Substitutions in a minibinder against an Amycolatopsis recombinase-domain protein

The target is a resolvase/invertase-type recombinase catalytic domain-containing protein from Amycolatopsis, possibly one domain of it. Its site spans helices, a strand and loops, with aromatic and aliphatic side chains beside a pair of aspartates.

Target sequence: MTEMTWLYNPAERGQSAEAWAIYRELFTKGITAAYIDLNDIGWNGDRQLSLRNFAALWRTYAAAGARHLVVFGGAADGEVAREYAALVPDAVLTVRRV

Starting 64-residue minibinder: MKLEDFVPLIDEDGPAVIQFGGKSLNILLDEDKDEYVVISYDIDGNKTIKDYKKEDFDINEYLD

All structures and binding changes come from a computational model, and none is measured. The starting binder meets the target mainly through its strands. Each variant is made from and compared with the baseline, the best design so far. Residues are the binder's unless assigned to the target.

1. With p.Gly22Asp + p.Gly45Ala + p.Lys47Asp + p.Ile49Val, the binder is predicted to bind far less tightly, and the baseline stays. No reliable pose emerges. Lys47, on the fourth strand, originally forms salt bridges with target Asp37 and Asp40, so an aspartate there could turn attraction into repulsion, although the other substitutions may contribute.

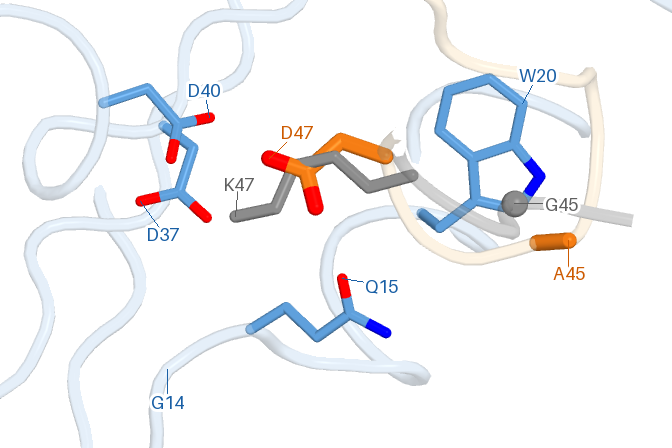
The p.Lys47Asp and p.Gly45Ala substitutions, laid onto the earlier pose near target Trp20, Asp37 and Asp40, with old side chains gray, new ones orange and target residues blue. These views use one predicted model apiece and draw its polar contacts as dashes; some don't hold up in repeat predictions, and the text doesn't count them.

2. Once p.Ala16Phe + p.Val17Ile + p.Leu25Ile + p.Ile43Val is introduced, modelled binding is much looser, and the variant is dropped. The binder cannot be placed with confidence. In the baseline, first-strand Val17 rests against target Thr60 and Tyr61, with Ala16 and Leu25 nearby, so added bulk at positions 16 and 17 may crowd this helix.

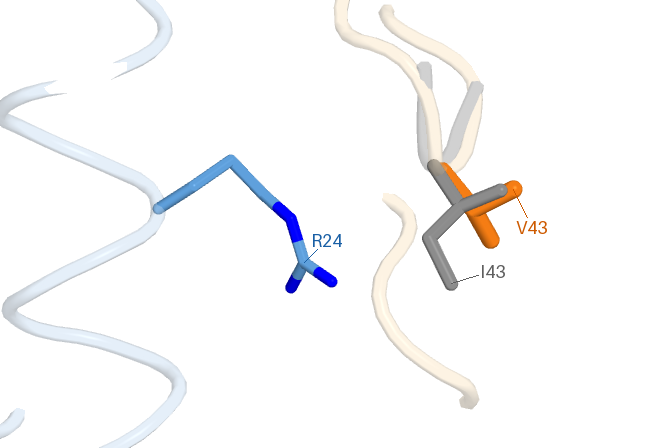
The p.Ile43Val substitution, laid onto the earlier pose beside target Arg24.

3. In simulations of the complex, p.Ile39Asp + p.Tyr41Asn binds far less favorably than the baseline and is discarded. Its pose is uncertain. Both original third-strand residues contact target Asp40, and Tyr41 also lies against target Trp20 and Tyr35. The pair plausibly brings like charges together while giving up aromatic packing.

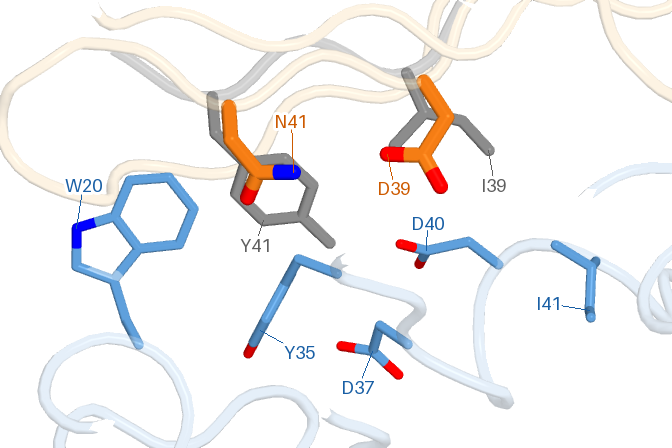
The p.Tyr41Asn and p.Ile39Asp substitutions, laid onto the earlier pose near target Trp20, Tyr35 and Asp40.

4. Per the model, p.Gly45Phe probably impairs recognition of the target severely, so glycine stays. Gly45, on the fourth strand, only grazes target Gln15 and Trp20, yet replacing it leaves no dependable pose. The position may lack room for a side chain or need a backbone shape that glycine allows.

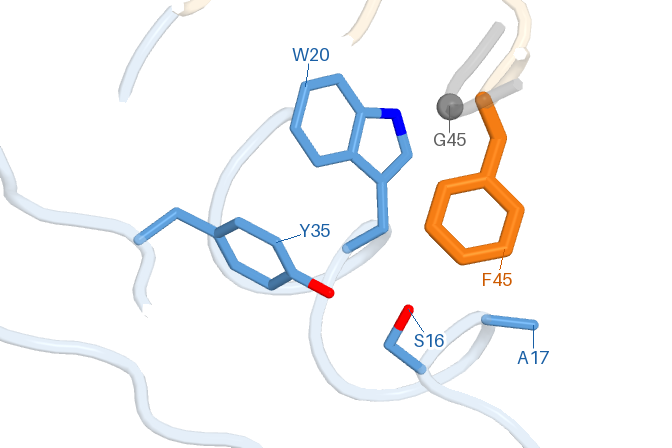
The p.Gly45Phe substitution with target Ser16, Ala17, Trp20 and Tyr35.

5. Put simply, p.Phe6Trp + p.Gln19Ser + p.Asn26Arg + p.Lys47Tyr is predicted to make the binder stick less tightly, and is not kept. In an altered pose, Trp6 meets target Leu57 and Thr60, and Ser19 makes a backbone hydrogen bond with target Tyr35. These gains apparently fail to offset the lost hydrogen bonds of Asn26 and salt bridges of Lys47, whose replacements make no lasting contact.

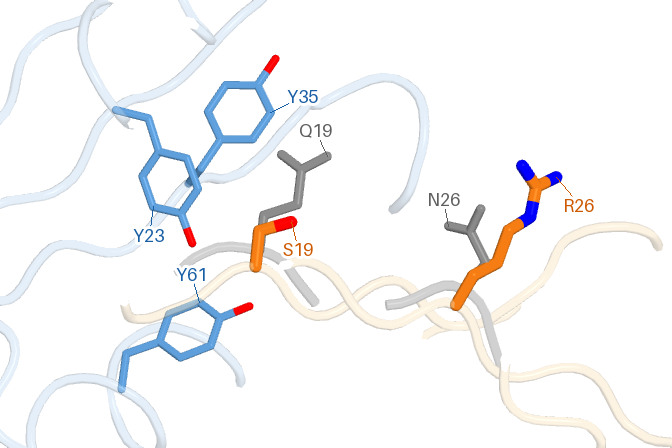
The p.Gln19Ser and p.Asn26Arg substitutions near target Tyr23, Tyr35 and Tyr61, with the old binder laid onto the new pose.

6. With p.Gly45Pro + p.Lys47Asn, the binder appears in the model to bind far less tightly, and the starting design remains the baseline. No trustworthy pose is found. Proline restricts a formerly flexible backbone, and neutral asparagine cannot replace the salt bridges to target Asp37 and Asp40. Either could account for the loss.

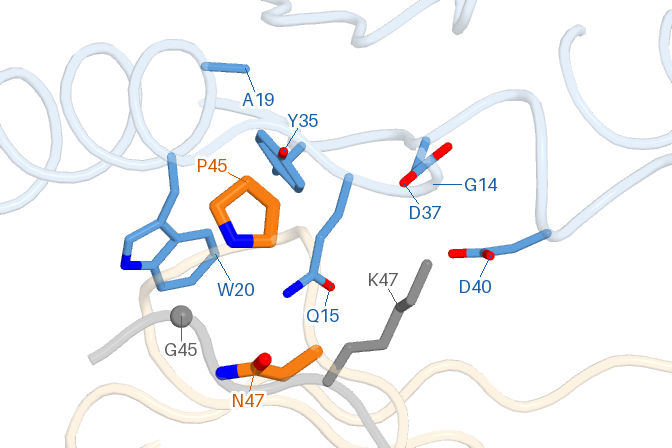
The p.Lys47Asn and p.Gly45Pro substitutions, laid onto the earlier pose near target Trp20, Asp37 and Asp40.

7. Once p.Ser24Thr is introduced, the binder is predicted to bind more tightly, and this becomes the baseline. On the second strand, Ser24 lies against target Trp20, whereas Thr24 touches and hydrogen-bonds to target Tyr23. Threonine keeps the hydroxyl, adds a methyl group and favors strands, which may suit this aromatic surface. Elsewhere, Asp44 gains a salt bridge with target Arg24, while Gln19 loses packing against target Tyr23 and Tyr61.

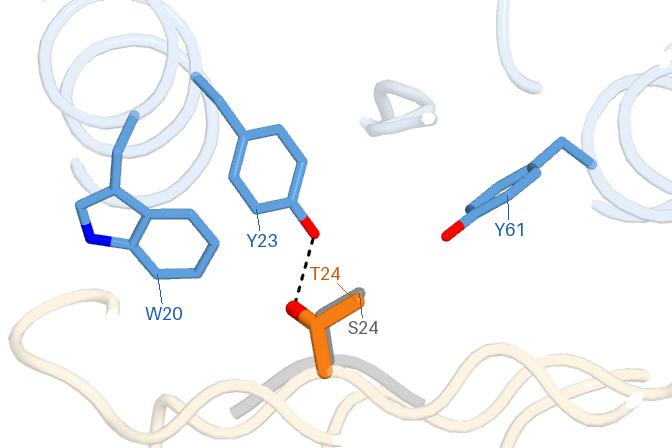
The p.Ser24Thr substitution with target Trp20, Tyr23 and Tyr61.

8. In simulations, p.Leu9Val + p.Leu28Trp + p.Asp44Gln + p.Lys47His binds much less favorably than the baseline and is set aside. The pose shifts, bringing Val9 to target Ile41, Gly42 and Leu49, while the other three positions disengage. Second-strand Leu28 normally nestles among target Ile41, Trp43, Asn53 and Leu57, where tryptophan may not fit. Losing the salt bridges of Asp44 and Lys47 could add to the cost.

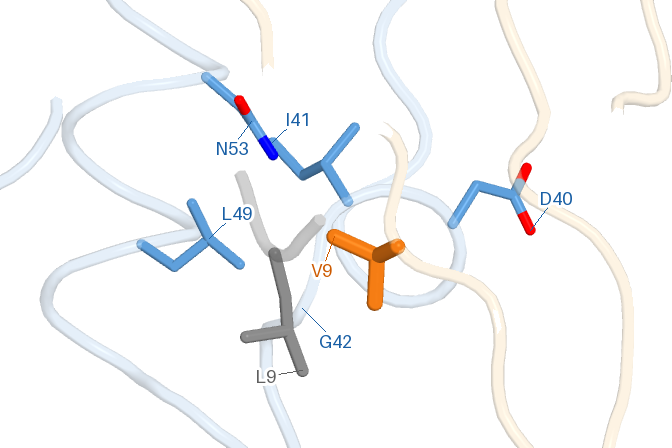
The p.Leu9Val substitution near target Ile41, Gly42 and Leu49, with the old binder laid onto the new pose.

9. Per the model, p.Gly14Ile + p.Val17Ala + p.Tyr41Arg + p.Ile43Val probably enhances recognition, and all four are carried forward. Arg41 retains the tyrosine's packing against target Trp20 and Tyr35, hydrogen-bonds to target Gln15, and replaces a hydrogen bond to target Asp40 with salt bridges to target Asp37 and Asp40. Ala17 exchanges packing against target Thr60 for a backbone hydrogen bond. The Val43 backbone bonds to target Arg24 as well as Trp20, and Ile14 makes no stable contact. Charge complementarity is an attractive explanation, but no substitution is tested alone.

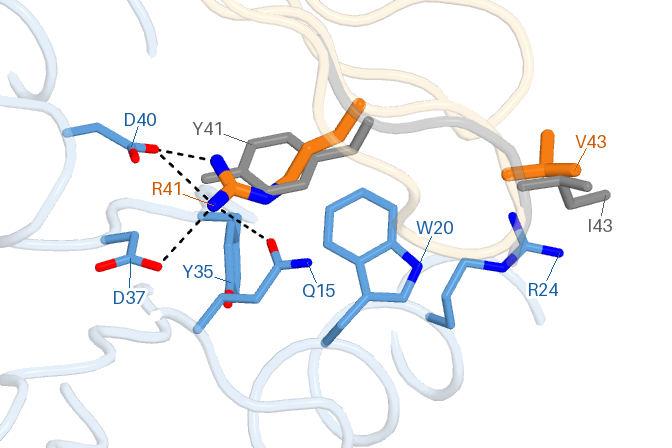
The p.Tyr41Arg and p.Ile43Val substitutions with target Gln15, Trp20, Arg24, Tyr35, Asp37 and Asp40.

10. The pair p.Glu12Gln + p.Leu29Tyr is expected to make the binder stick more tightly, and both enter the baseline. Helical position 12 stays off the interface, and position 29 only brushes target Trp43 before and after. Val37 gains contact with that tryptophan, while Arg41 loses its bond to target Gln15. These contacts do not clearly explain the gain.

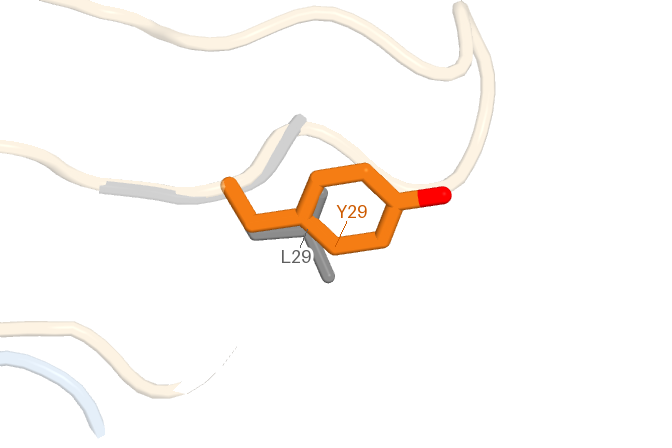
The p.Leu29Tyr substitution, with no target residue close enough to draw.

11. With p.Leu9Lys + p.Tyr29Thr, predicted binding is far weaker, and the baseline stands. Both positions lose only marginal contacts, but Asp30 and Val37 also leave target Trp43, and Met1 leaves target Thr60, despite new hydrogen bonds elsewhere. The effect may be indirect, through the binder's own packing.

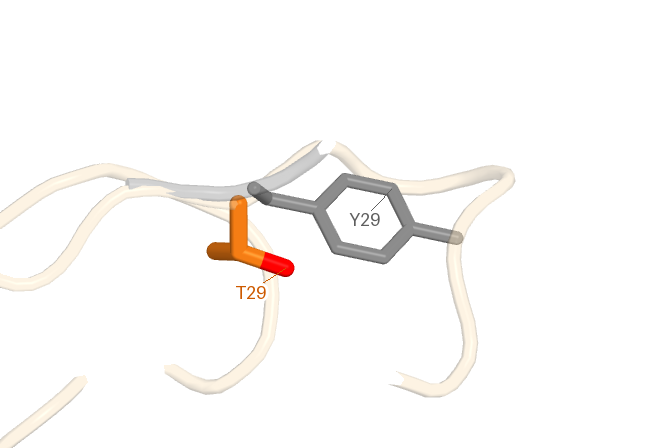
The p.Tyr29Thr substitution, with no target residue within drawing range.

12. Once p.Gln19Met + p.Arg41Tyr + p.Asp44Asn + p.Ile49Lys is introduced, the modelled binder holds much more loosely, and the variant is rejected. Tyr41 keeps the aromatic contacts but lacks arginine's salt bridges, and nonpolar Met19 gives up hydrogen bonds to target Tyr23 and Ala33. Thr24 also loses its packing against target Trp20 and Tyr23. New contacts between Lys49 and target Asp40 seem insufficient to compensate.

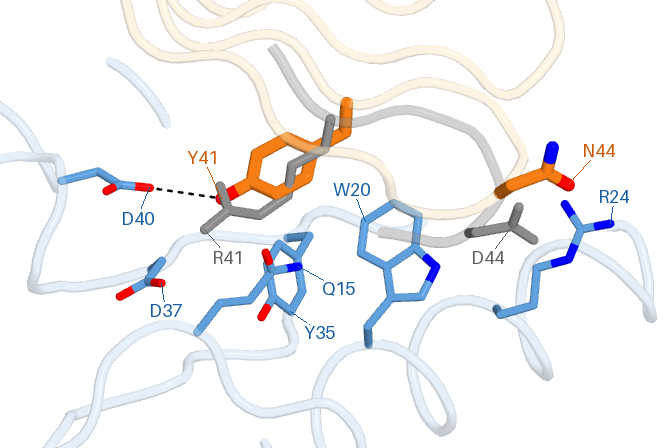
The p.Arg41Tyr and p.Asp44Asn substitutions with target Trp20, Arg24, Tyr35, Asp37 and Asp40.

13. In simulations, p.Pro15Val + p.Ile43 in place of Val43 (p.Val43Ile) binds far less favorably than the baseline, which is retained. Both loop positions gain contacts: Val15 reaches target Asn53 and Leu57 as well as Ala56, and Ile43 leans on target Arg24. However, Met1 and the Ala17 backbone lose their hold on target Thr60, and Val37 leaves target Trp43. The contacts hardly explain so large a loss, though proline's rigidity may matter.

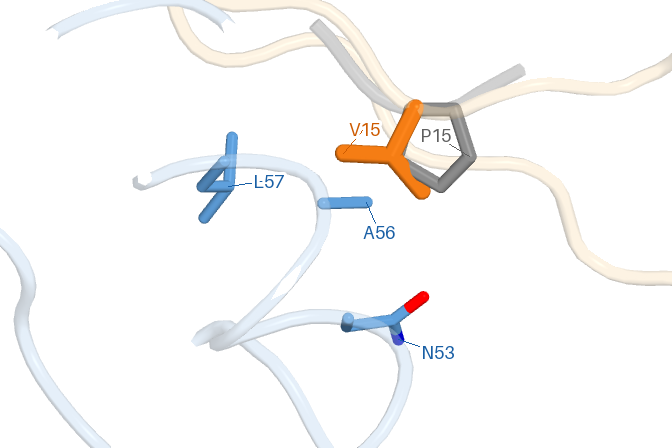
The p.Pro15Val substitution with target Asn53, Ala56 and Leu57.

14. Per the model, p.Asn26His probably leaves recognition about the same, and the baseline is unchanged. On the second strand, histidine keeps asparagine's contact with target Leu57 and hydrogen bond to target Tyr61. It adds packing against target Ile36 and Tyr61 and a bond to the target Tyr35 backbone, while Val37 leaves target Trp43. The ring seems to fit without a clear net benefit.

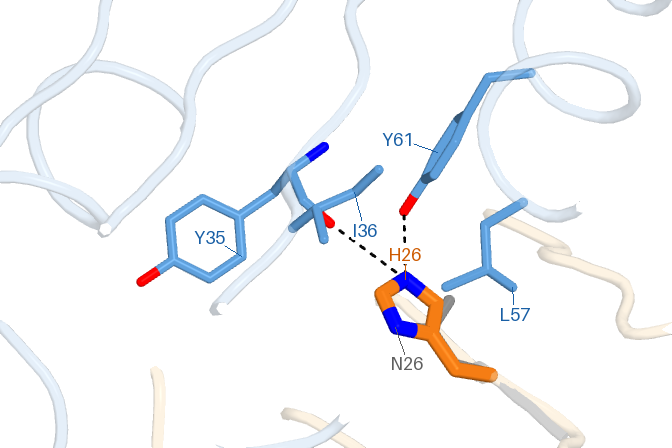
The p.Asn26His substitution with target Tyr35, Ile36, Leu57 and Tyr61.

15. Put simply, p.Ala17Tyr + p.Tyr29Val + p.Asp30Ile + p.Ile49Gly is computed to make the binder stick far less tightly, and is not adopted. The complex has no well-defined pose. Tyrosine may be too large where Ala17 meets target Thr60 and Tyr61, and the changes at positions 29 and 30 could disturb the surface facing target Trp43.

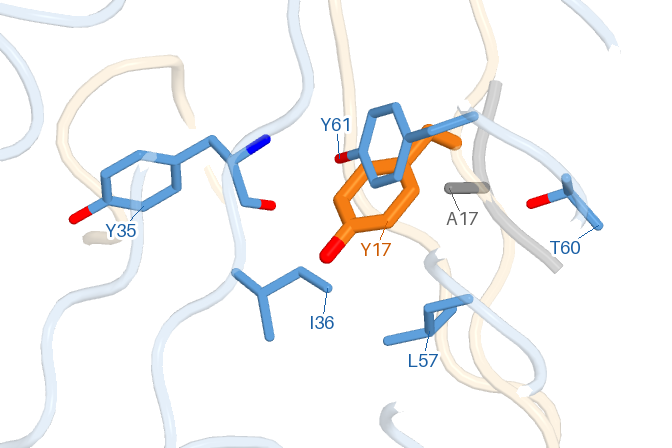
The p.Ala17Tyr substitution, laid onto the earlier pose near target Leu57, Thr60 and Tyr61.

16. With p.Asp11Glu + p.Gln19Ala + p.Asn26His + p.Ser40Ala, the binder is predicted to bind more tightly, and all four are kept. His26 makes the same contacts as in variant 14, Ala19 surrenders glutamine's hydrogen bonds to target Tyr23 and Ala33, and positions 11 and 40 remain off the interface. Since histidine alone changes little, the gain appears to need at least one companion substitution. Perhaps the smaller Ala19 eases the ring's fit beside target Tyr61.

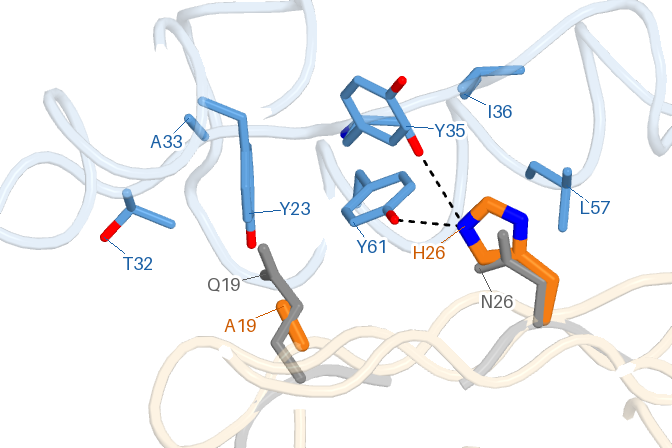
The p.Asn26His and p.Gln19Ala substitutions with target Tyr23, Ala33, Tyr35, Ile36, Leu57 and Tyr61.

Variant 16 is the best design overall, accumulating the substitutions of variants 7, 9, 10 and 16. Its interface is confidently modelled, and its predicted binding is far better than that of the starting design.

Final sequence: MKLEDFVPLIEQDIPAAIAFGGKTLHILYDEDKDEYVVIARDVDGNKTIKDYKKEDFDINEYLD

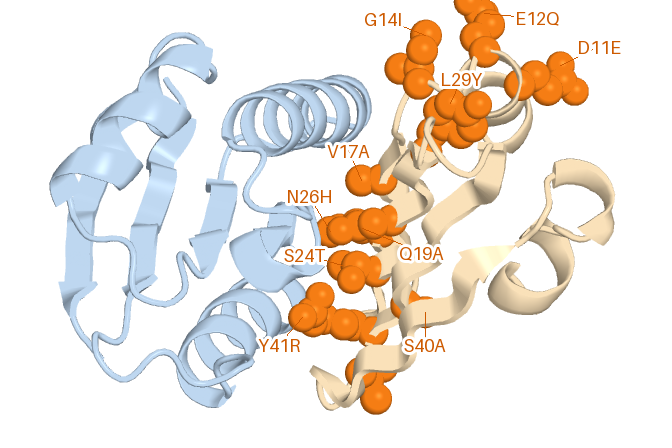
The final complex, with the target pale blue, the binder pale orange and side chains that differ from the start as orange spheres.

The predictions favor positive charge facing target Asp37 and Asp40, supplied by Arg41 and Lys47, with the long arginine also lying against target Trp20 and Tyr35. They favor threonine at position 24 against target Trp20 and Tyr23, the only gain traced to a single substitution. Around target Leu57 and Tyr61, the preferred design has a rigid Pro15, a small Ala17 and a hydrogen-bonding His26 accompanied by Ala19, with a medium-sized aliphatic Leu28 reaching target Ile41 and Trp43. The Val43 backbone and acidic Asp44 engage target Arg24.

The predictions most directly disfavor replacing Gly45 with a bulky residue. Combined substitutions also argue, less certainly, against acidic residues at positions 39 and 47, large aromatics at 17 and 28, and the loss of Pro15 or Arg41. Leu9 and Tyr29 are probably best preserved too, despite their slight contact with the target.